Biochemist: The target is a bacterial putative PilT protein-like sequence: MLAFLFKERGYEKILDLLEKAAQTDQVLFIAAPNWAEVRYMVERKVGAGRWSEVQHKLLGLPLEVVPADQPLAELAGEIKAIRKMSLADCFAAALARQKKADLYTGDPEFKSVEKDIKVLWL

The starting binder is this nanobody: EVQLVESGGGLVQPGRSLTLSCAASGFTVSDYILGWYRQAPGKQRELVAAILYRRRNYADSVKGRFTISRDNAKNSIYLQMNSLRPEDTALYYCAAWKIRDLDAYWGQGTQVTVSS

Modelled complex:
């Protein structure tokens, strides 16, 4: 089972990963705070009125949005306390640990957690 | 010319079943993301089910009741709807797009009405 961080940069590479997951009957995970980042990046680029259409496309892909429940939030907080990372990035790292999954990212901030989580660089 | 044509809608009683069909022309369905969407009066269009390669996704409200399938030989997509409820009443649309294309192809829709 694979996990990943969805970021505006590397969009085409993320689509490649989603297509590969569909071919192998797998699903990619994204934490709810990172899904919020997807929304604001899309709205900034193409306007708020187009989010519904983009969302329809993304939800047709093998992508699961994972709620930020108390256990995930506590794990993200633990990482934030000792790493110089944004809170949203800490949720992505926490999700990778919780799912025991690899993290896909192009954001160099994740080098600080590379000892704890296998990072697959985009 | 790309076309998606839905059929199979109608009026049915609660608890009954209905099968929607979507015939595609102008492209081969096997390489596309394929989906069924619905829009009830006064509501936004929502995803019902989607299929890409071996992976199928369903809205929570239809899991266990609806099944999406694809027939590559007939270049068609189907939605099997079992245990229909009044809240399933909507205009149902077939849609297709390639993973990297910005725009999707949409059908005109077929009406499903679940009422006593």
């Amino acid at each position: 089972m694979l996990a990943f961080l969805f970021k505006e940069r590397g969009y085409e590479k993320i689509l490649d990963l989603l297509e590969k997951a569909a071919q192998t009957d797998q699903v990619l995970f994204i934490a709810a705070p990172n899904w919020a980042e997807v929304r604001y990046m899309v709205e900034r680029k193409v306007g708020a009125g187009r989010w519904s259409e983009v969302q329809h496309k993304l939800l047709g892909l093998p992508l699961e949005v994972v709620p930020a429940d108390q256990p995930l939030a506590e794990l993200a907080g633990e990482i934030k306390a000792i790493r110089k990372m944004s809170l949203a990035d800490c949720f992505a790292a926490a999700l990778a640990r919780q799912k025991k999954a690899d993290l896909y990212t192009g954001d160099p901030e994740f080098k600080s957690v590379e000892k704890d989580i296998k990072v697959l660089w985009l | 010319e790309v076309q998606l044509v839905e059929s199979g809608g109608g009026l049915v009683q609660p608890g009954r079943s209905l099968t929607l069909s979507c015939a595609a022309s102008g492209f081969t369905v096997s390489d596309y993301i394929l989906g069924w969407y619905r829009q009830a009066p006064g509501k936004q269009r929502e995803l019902v089910a989607a299929i890409l390669y071996r992976r199928r996704n369903y809205a929570d409200s239809v899991k266990g009741r609806f099944t999406i399938s694809r027939d590559n030989a007939k270049n068609s997509i189907y939605l099997q709807m079992n245990s229909l409820r009044p809240e399933d009443t909507a205009l149902y649309y077939c849609a297709a797009w390639k993973i990297r294309d910005l725009d999707a192809y949409w059908g005109q829709g077929t009406q499903v009405t679940v009422s006593s």

How does it sit on the target?

Structural biologist: Every structure and outcome here comes from computational prediction, and none is measured. Numbering runs sequentially along each chain, with no antibody scheme. The nanobody's CDR2 lies against a helix carrying target E19, A22 and Q23, and CDR1 touches the loop at target L61. CDR3 reaches from that helix to target K57 on another, while the framework rests on target H56 and L59.

Biochemist: With that as our working design, does N to I at position 57 make a better or a worse binder?

Structural biologist: A worse one, as predicted. Binder N57, in CDR2, hydrogen-bonds to the backbone of target L61. An isoleucine side chain cannot make that bond, which may explain the loss, though the variant cannot be placed reliably on the target.

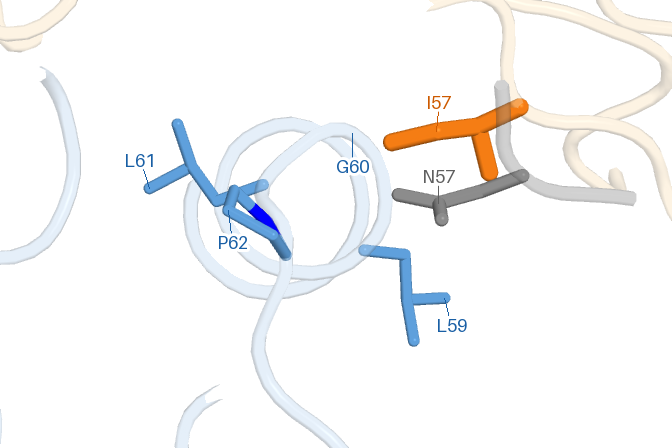
N to I at position 57, with the old side chain gray, the new one orange, and target L59, G60, L61 and P62 blue. These views use one predicted model apiece and draw its polar contacts as dashes; the text goes by what most predictions agree on, which may be fewer bonds.

Biochemist: Is Y to G at position 53 an upgrade or a downgrade?

Structural biologist: A predicted downgrade. Binder Y53, also in CDR2, lies against target E19, A22 and Q23 and hydrogen-bonds to E19. The new pose is uncertain, but glycine removes the whole side chain and may loosen the loop.

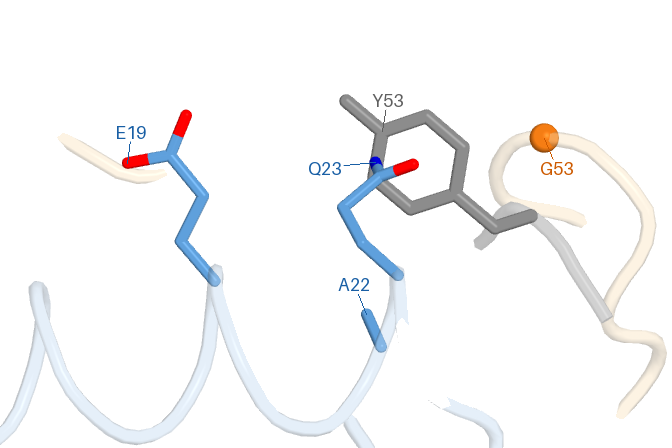
Y to G at position 53, with target E19, A22 and Q23.

Biochemist: Does Y to M at position 53 give a poorer binder than the working design?

Structural biologist: Yes, it is modelled as poorer, with no dependable placement. Methionine offers hydrophobic bulk, but its flexible chain probably cannot replace a flat ring that also bonds to target E19.

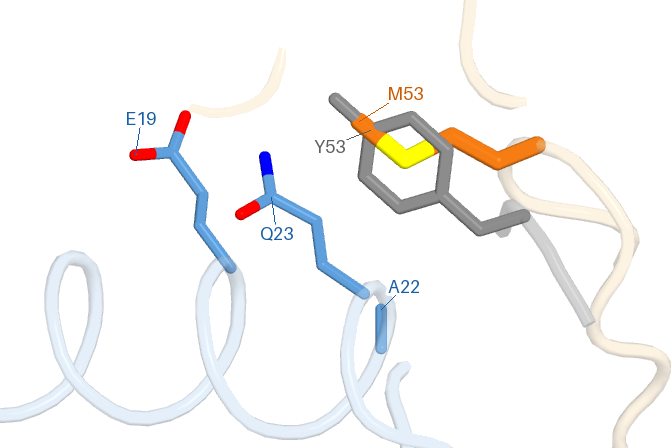
Y to M at position 53, beside target E19, A22 and Q23.

Biochemist: Does Y to K at position 53 improve recognition of the target?

Structural biologist: No, predicted recognition worsens. Lysine could in principle pair with target E19, but the pose is too uncertain to show that. A complementary charge apparently does not make up for losing the tyrosine.

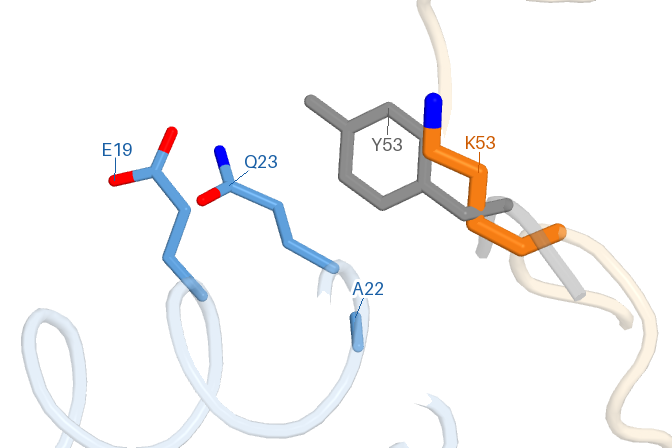
Y to K at position 53, near target E19, A22 and Q23.

Biochemist: What happens to binding with Y to A at position 53?

Structural biologist: It is expected to weaken. The new contacts are unclear, but a methyl group would cover little of the helix surface from target E19 to Q23.

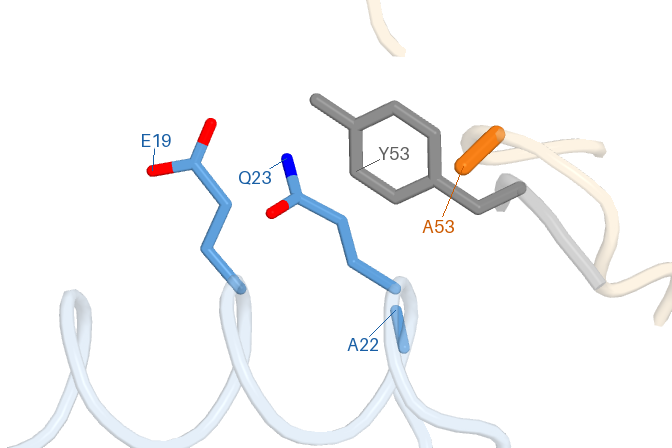
Y to A at position 53, with target E19, A22 and Q23.

Biochemist: Is the binder better or worse after I to D at position 99?

Structural biologist: Far worse, by prediction. Binder I99, in CDR3, nestles against target L15, E19 and L61, and its backbone hydrogen-bonds to target K57. No trustworthy pose emerges, but aspartate would bring a negative charge between two leucines and beside a glutamate, probably combining lost packing with repulsion.

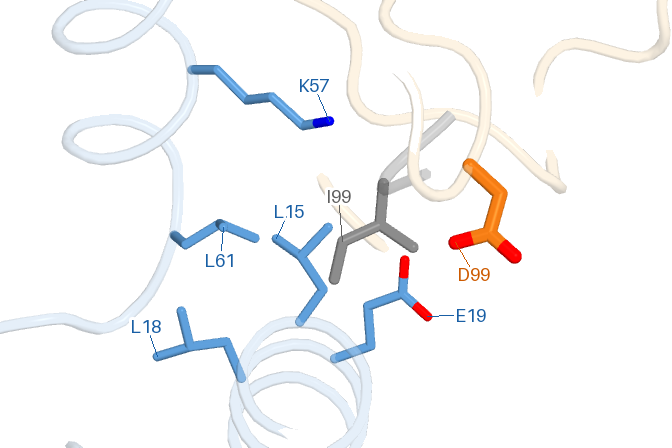
I to D at position 99, among target L15, L18, E19, K57 and L61.

Biochemist: Would Y to H at position 53 be an upgrade or a downgrade?

Structural biologist: A computed downgrade, and the binder's placement is unresolved. Histidine is aromatic and can donate a hydrogen bond, but it may be too short to reach target E19 while covering A22 and Q23.

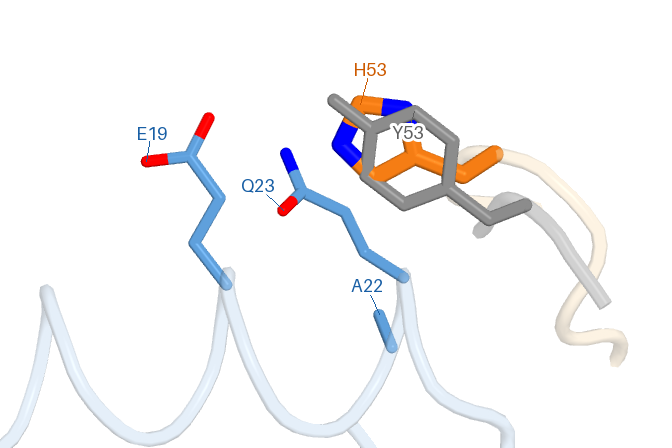
Y to H at position 53, beside target E19, A22 and Q23.

Biochemist: Is the variant with Y to S at position 53 a poorer binder?

Structural biologist: Yes, it is predicted to be poorer. Serine keeps a hydroxyl but holds it close to the backbone. With no reliable structure, I can only infer that tyrosine's reach and ring surface matter.

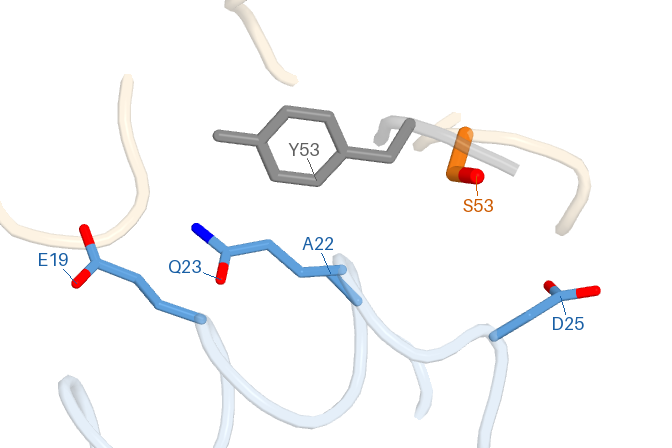
Y to S at position 53, with target E19, A22, Q23 and D25.

Biochemist: Does D to L at position 101 confer better recognition?

Structural biologist: No, modelled recognition worsens. Binder D101, in CDR3, hydrogen-bonds to target K57 through its backbone, which leucine could also do. The variant's pose is uncertain, and the contacts don't explain this loss.

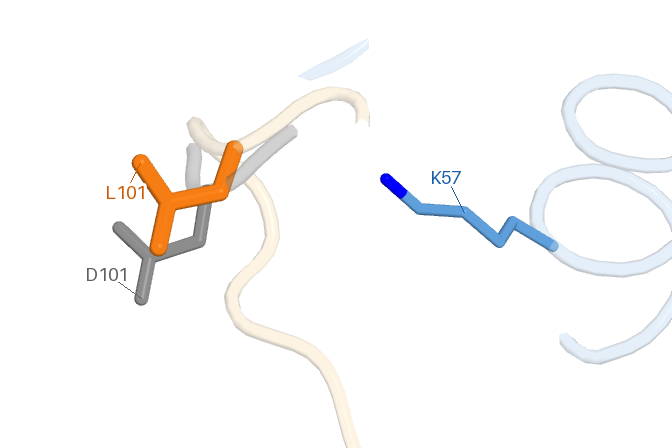
D to L at position 101, near target K57.

Biochemist: What happens if we go with Y to N at position 53?

Structural biologist: Predicted binding gets weaker, and no clear arrangement emerges. Asparagine can form hydrogen bonds, but its small amide seems a poor substitute for a broad ring against the target helix.

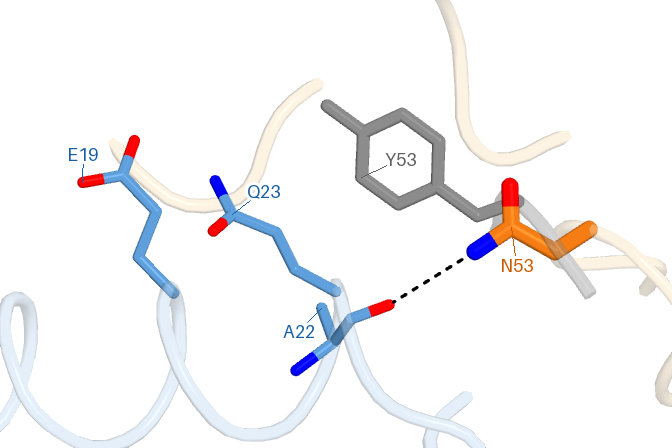
Y to N at position 53, with target E19, A22 and Q23.

Biochemist: Does I to T at position 33 make the binder better or worse?

Structural biologist: Worse, in the prediction. Binder I33, in CDR1, makes a hydrophobic contact with target L61. Threonine is similarly branched but smaller and more polar, so it plausibly fits that leucine less well, although its placement is in doubt.

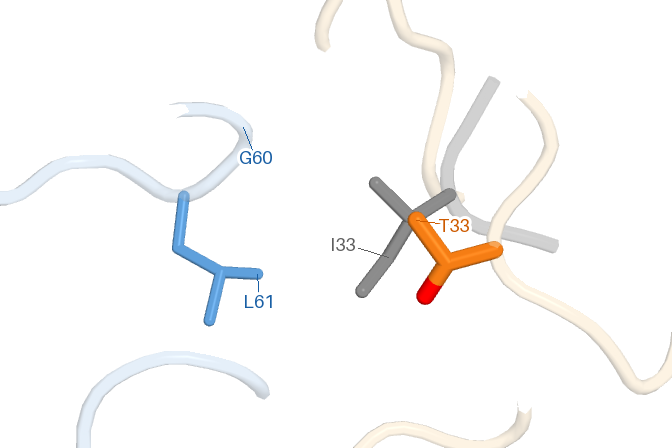
I to T at position 33, beside target G60 and L61.

Biochemist: And I to N at position 33, upgrade or downgrade?

Structural biologist: A predicted downgrade, again without a settled pose. An amide gives up favorable bonds to water when buried, and the side chain of target L61 would offer none in return.

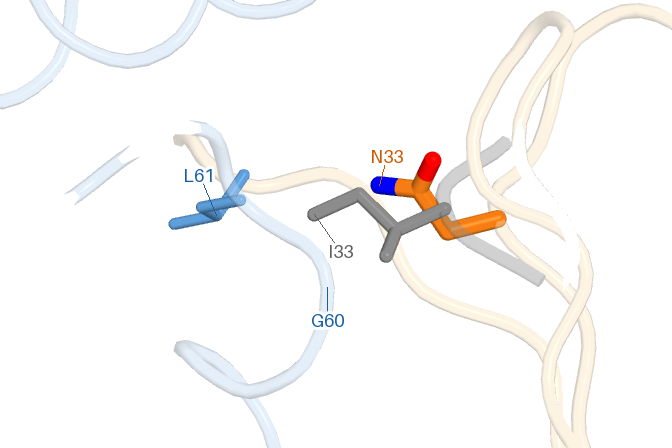
I to N at position 33, with target G60 and L61.

Biochemist: Does L to F at position 52 leave us with a poorer binder?

Structural biologist: No, it is predicted to be a far better one. Binder L52, in CDR2, touches only target A22, whereas F52 reaches target E19 and L61 as well. The larger ring appears to fill the space between helix and loop. Elsewhere, binder I33 gains contact with target G60, binder R54 meets target Q23, and binder N57 adds a hydrogen bond to the backbone of target L59. This substitution joins the working design.

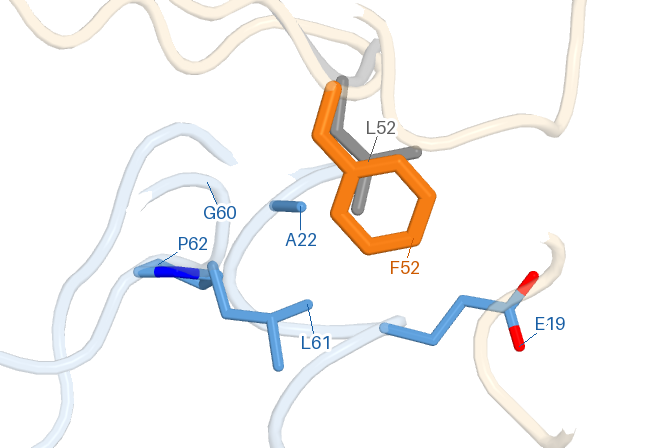
L to F at position 52, among target E19, A22, G60, L61 and P62.

Biochemist: With F52 in place, does Y to L at position 53 improve recognition?

Structural biologist: No, computed recognition worsens, so the tyrosine stays. Leucine still touches target A22 and Q23 but loses both the packing and the hydrogen bond at E19, a likely cause. Binder N57 also shifts a bond from the backbone of target L59 to that of G60, while binder R54 and W106 lose contact with target D25 and H56, respectively.

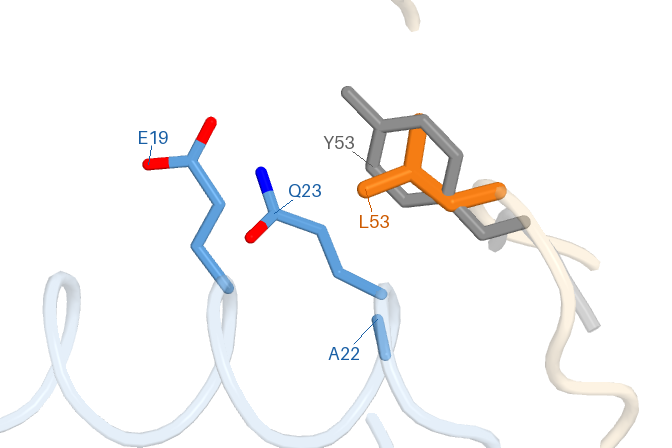
Y to L at position 53, near target E19, A22 and Q23.

Biochemist: What does R to Y at position 55 do to binding?

Structural biologist: It is predicted to improve. Binder R55, in CDR2, touches target A22, D25 and P62 and forms a salt bridge with D25. Y55 gives up D25, keeps A22 and P62, and adds packing against target G60 and L61, with a hydrogen bond to the L61 backbone. Binder N57 loses its own bond to that backbone, and binder R54 loses contact with target D25. A close fit along the loop seems worth more than the salt bridge. The working design now carries F52 and Y55.

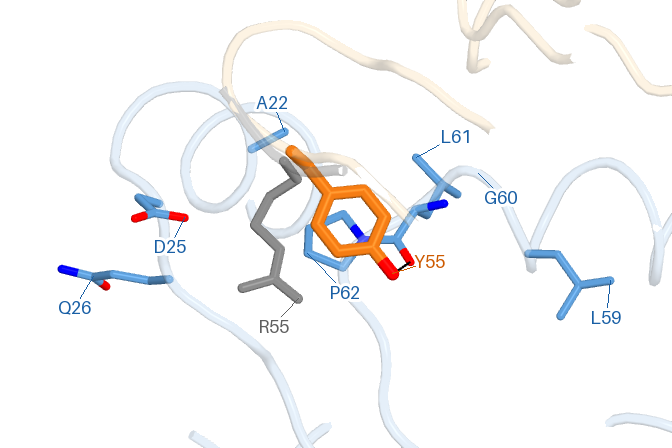
R to Y at position 55, with target A22, D25, G60, L61 and P62.

Biochemist: Does Y to P at position 53 make that design better or worse?

Structural biologist: Far worse, as modelled, with no credible pose. Proline removes the aromatic ring and the hydroxyl that suit target E19. It also constrains the backbone, which might disturb the neighboring binder F52 and Y55.

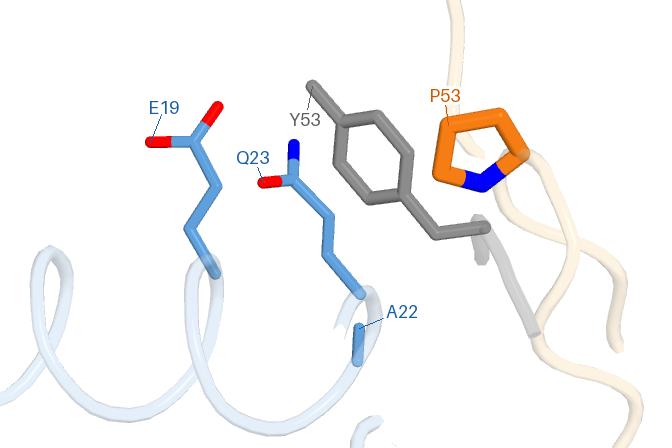
Y to P at position 53, beside target E19, A22 and Q23.

Biochemist: Is L to V at position 102 an upgrade or a downgrade?

Structural biologist: Neither; this round is a predicted sideways move. In the working design, L102 of CDR3 touches target V46, R50 and V54, while the shorter valine reaches only V54. That suggests the extra reach contributes little. The working design keeps L102.

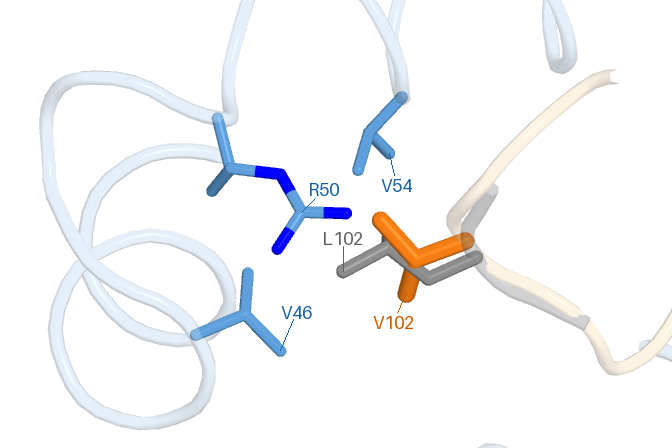
L to V at position 102, with target V46, R50 and V54.

Biochemist: Does W to F at position 97 give a poorer binder?

Structural biologist: No, it is expected to be about equivalent. Either ring at this CDR3 position rests against target H56 and K57, so the smaller one seems sufficient. The variant gains a backbone hydrogen bond from binder K98 to target K57, a salt bridge from binder R100 to target E19, and contact between binder A104 and target E53. It loses the salt bridge from binder D103 to target R50. With no clear net gain, W97 stays.

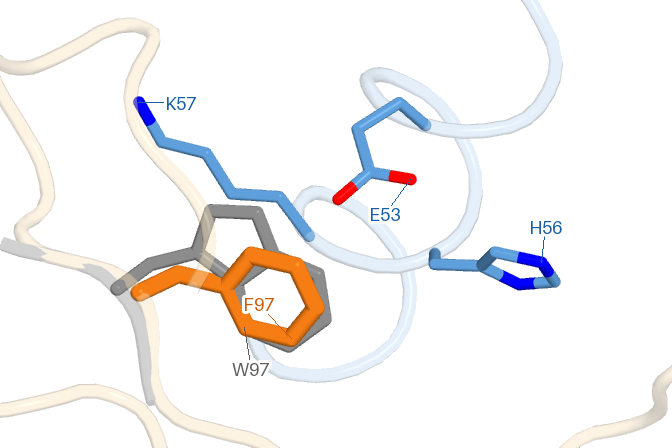
W to F at position 97, near target E53, H56 and K57.

Biochemist: Does I to Y at position 33 improve recognition?

Structural biologist: No, predicted recognition worsens. Binder I33 now touches target K57, G60 and L61. Tyrosine keeps G60 and L61 and hydrogen-bonds to the G60 backbone, while binder R54 gains contact with target D25 and binder R100 pairs with target E19. However, the binder's framework Y37 loses its packing and hydrogen bond at target H56, and framework L47 loses target L59. The bulky ring may push the framework away, costing more than the new contacts return.

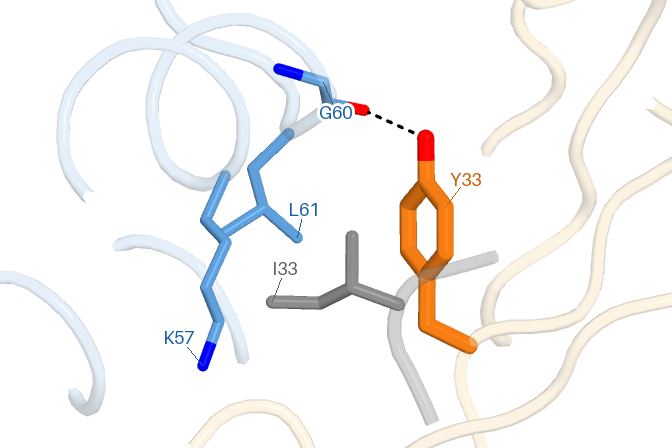
I to Y at position 33, with target K57, G60 and L61.

Biochemist: Which design comes out best overall?

Structural biologist: The one with L to F at position 52 and R to Y at position 55. It is predicted to bind far better than the start, though confidence in its modelled interface is only moderate.

Its sequence is: EVQLVESGGGLVQPGRSLTLSCAASGFTVSDYILGWYRQAPGKQRELVAAIFYRYRNYADSVKGRFTISRDNAKNSIYLQMNSLRPEDTALYYCAAWKIRDLDAYWGQGTQVTVSS

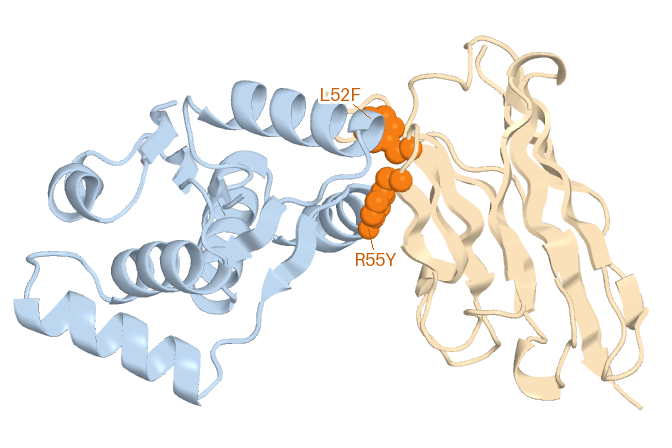
The whole final complex, with the target pale blue, the binder pale orange, and the changed side chains F52 and Y55 as orange spheres.

Biochemist: So what does this target want from a binder?

Structural biologist: The predictions favor an aromatic CDR2 spanning the target's E19 to Q23 helix and its L61 and P62 loop. That means phenylalanine at binder position 52 to bridge the two, tyrosine at 53 to cover the helix and bond to target E19, and tyrosine at 55 to follow the loop and bond to its backbone. They also favor hydrophobic isoleucines at binder positions 33 and 99 around target L61, and keeping binder N57, D101 and the framework contacts of Y37 and L47. There is some freedom in CDR3, where W or F serves at 97 and L or V at 102.

They disfavor every replacement tried for binder Y53, especially proline, and strongly disfavor aspartate at 99. At 33, both smaller polar side chains and a bulky tyrosine fare worse, as do the hydrophobic replacements tried at 57 and 101. Added bulk appears to help where it fills space while leaving the framework seated on the target.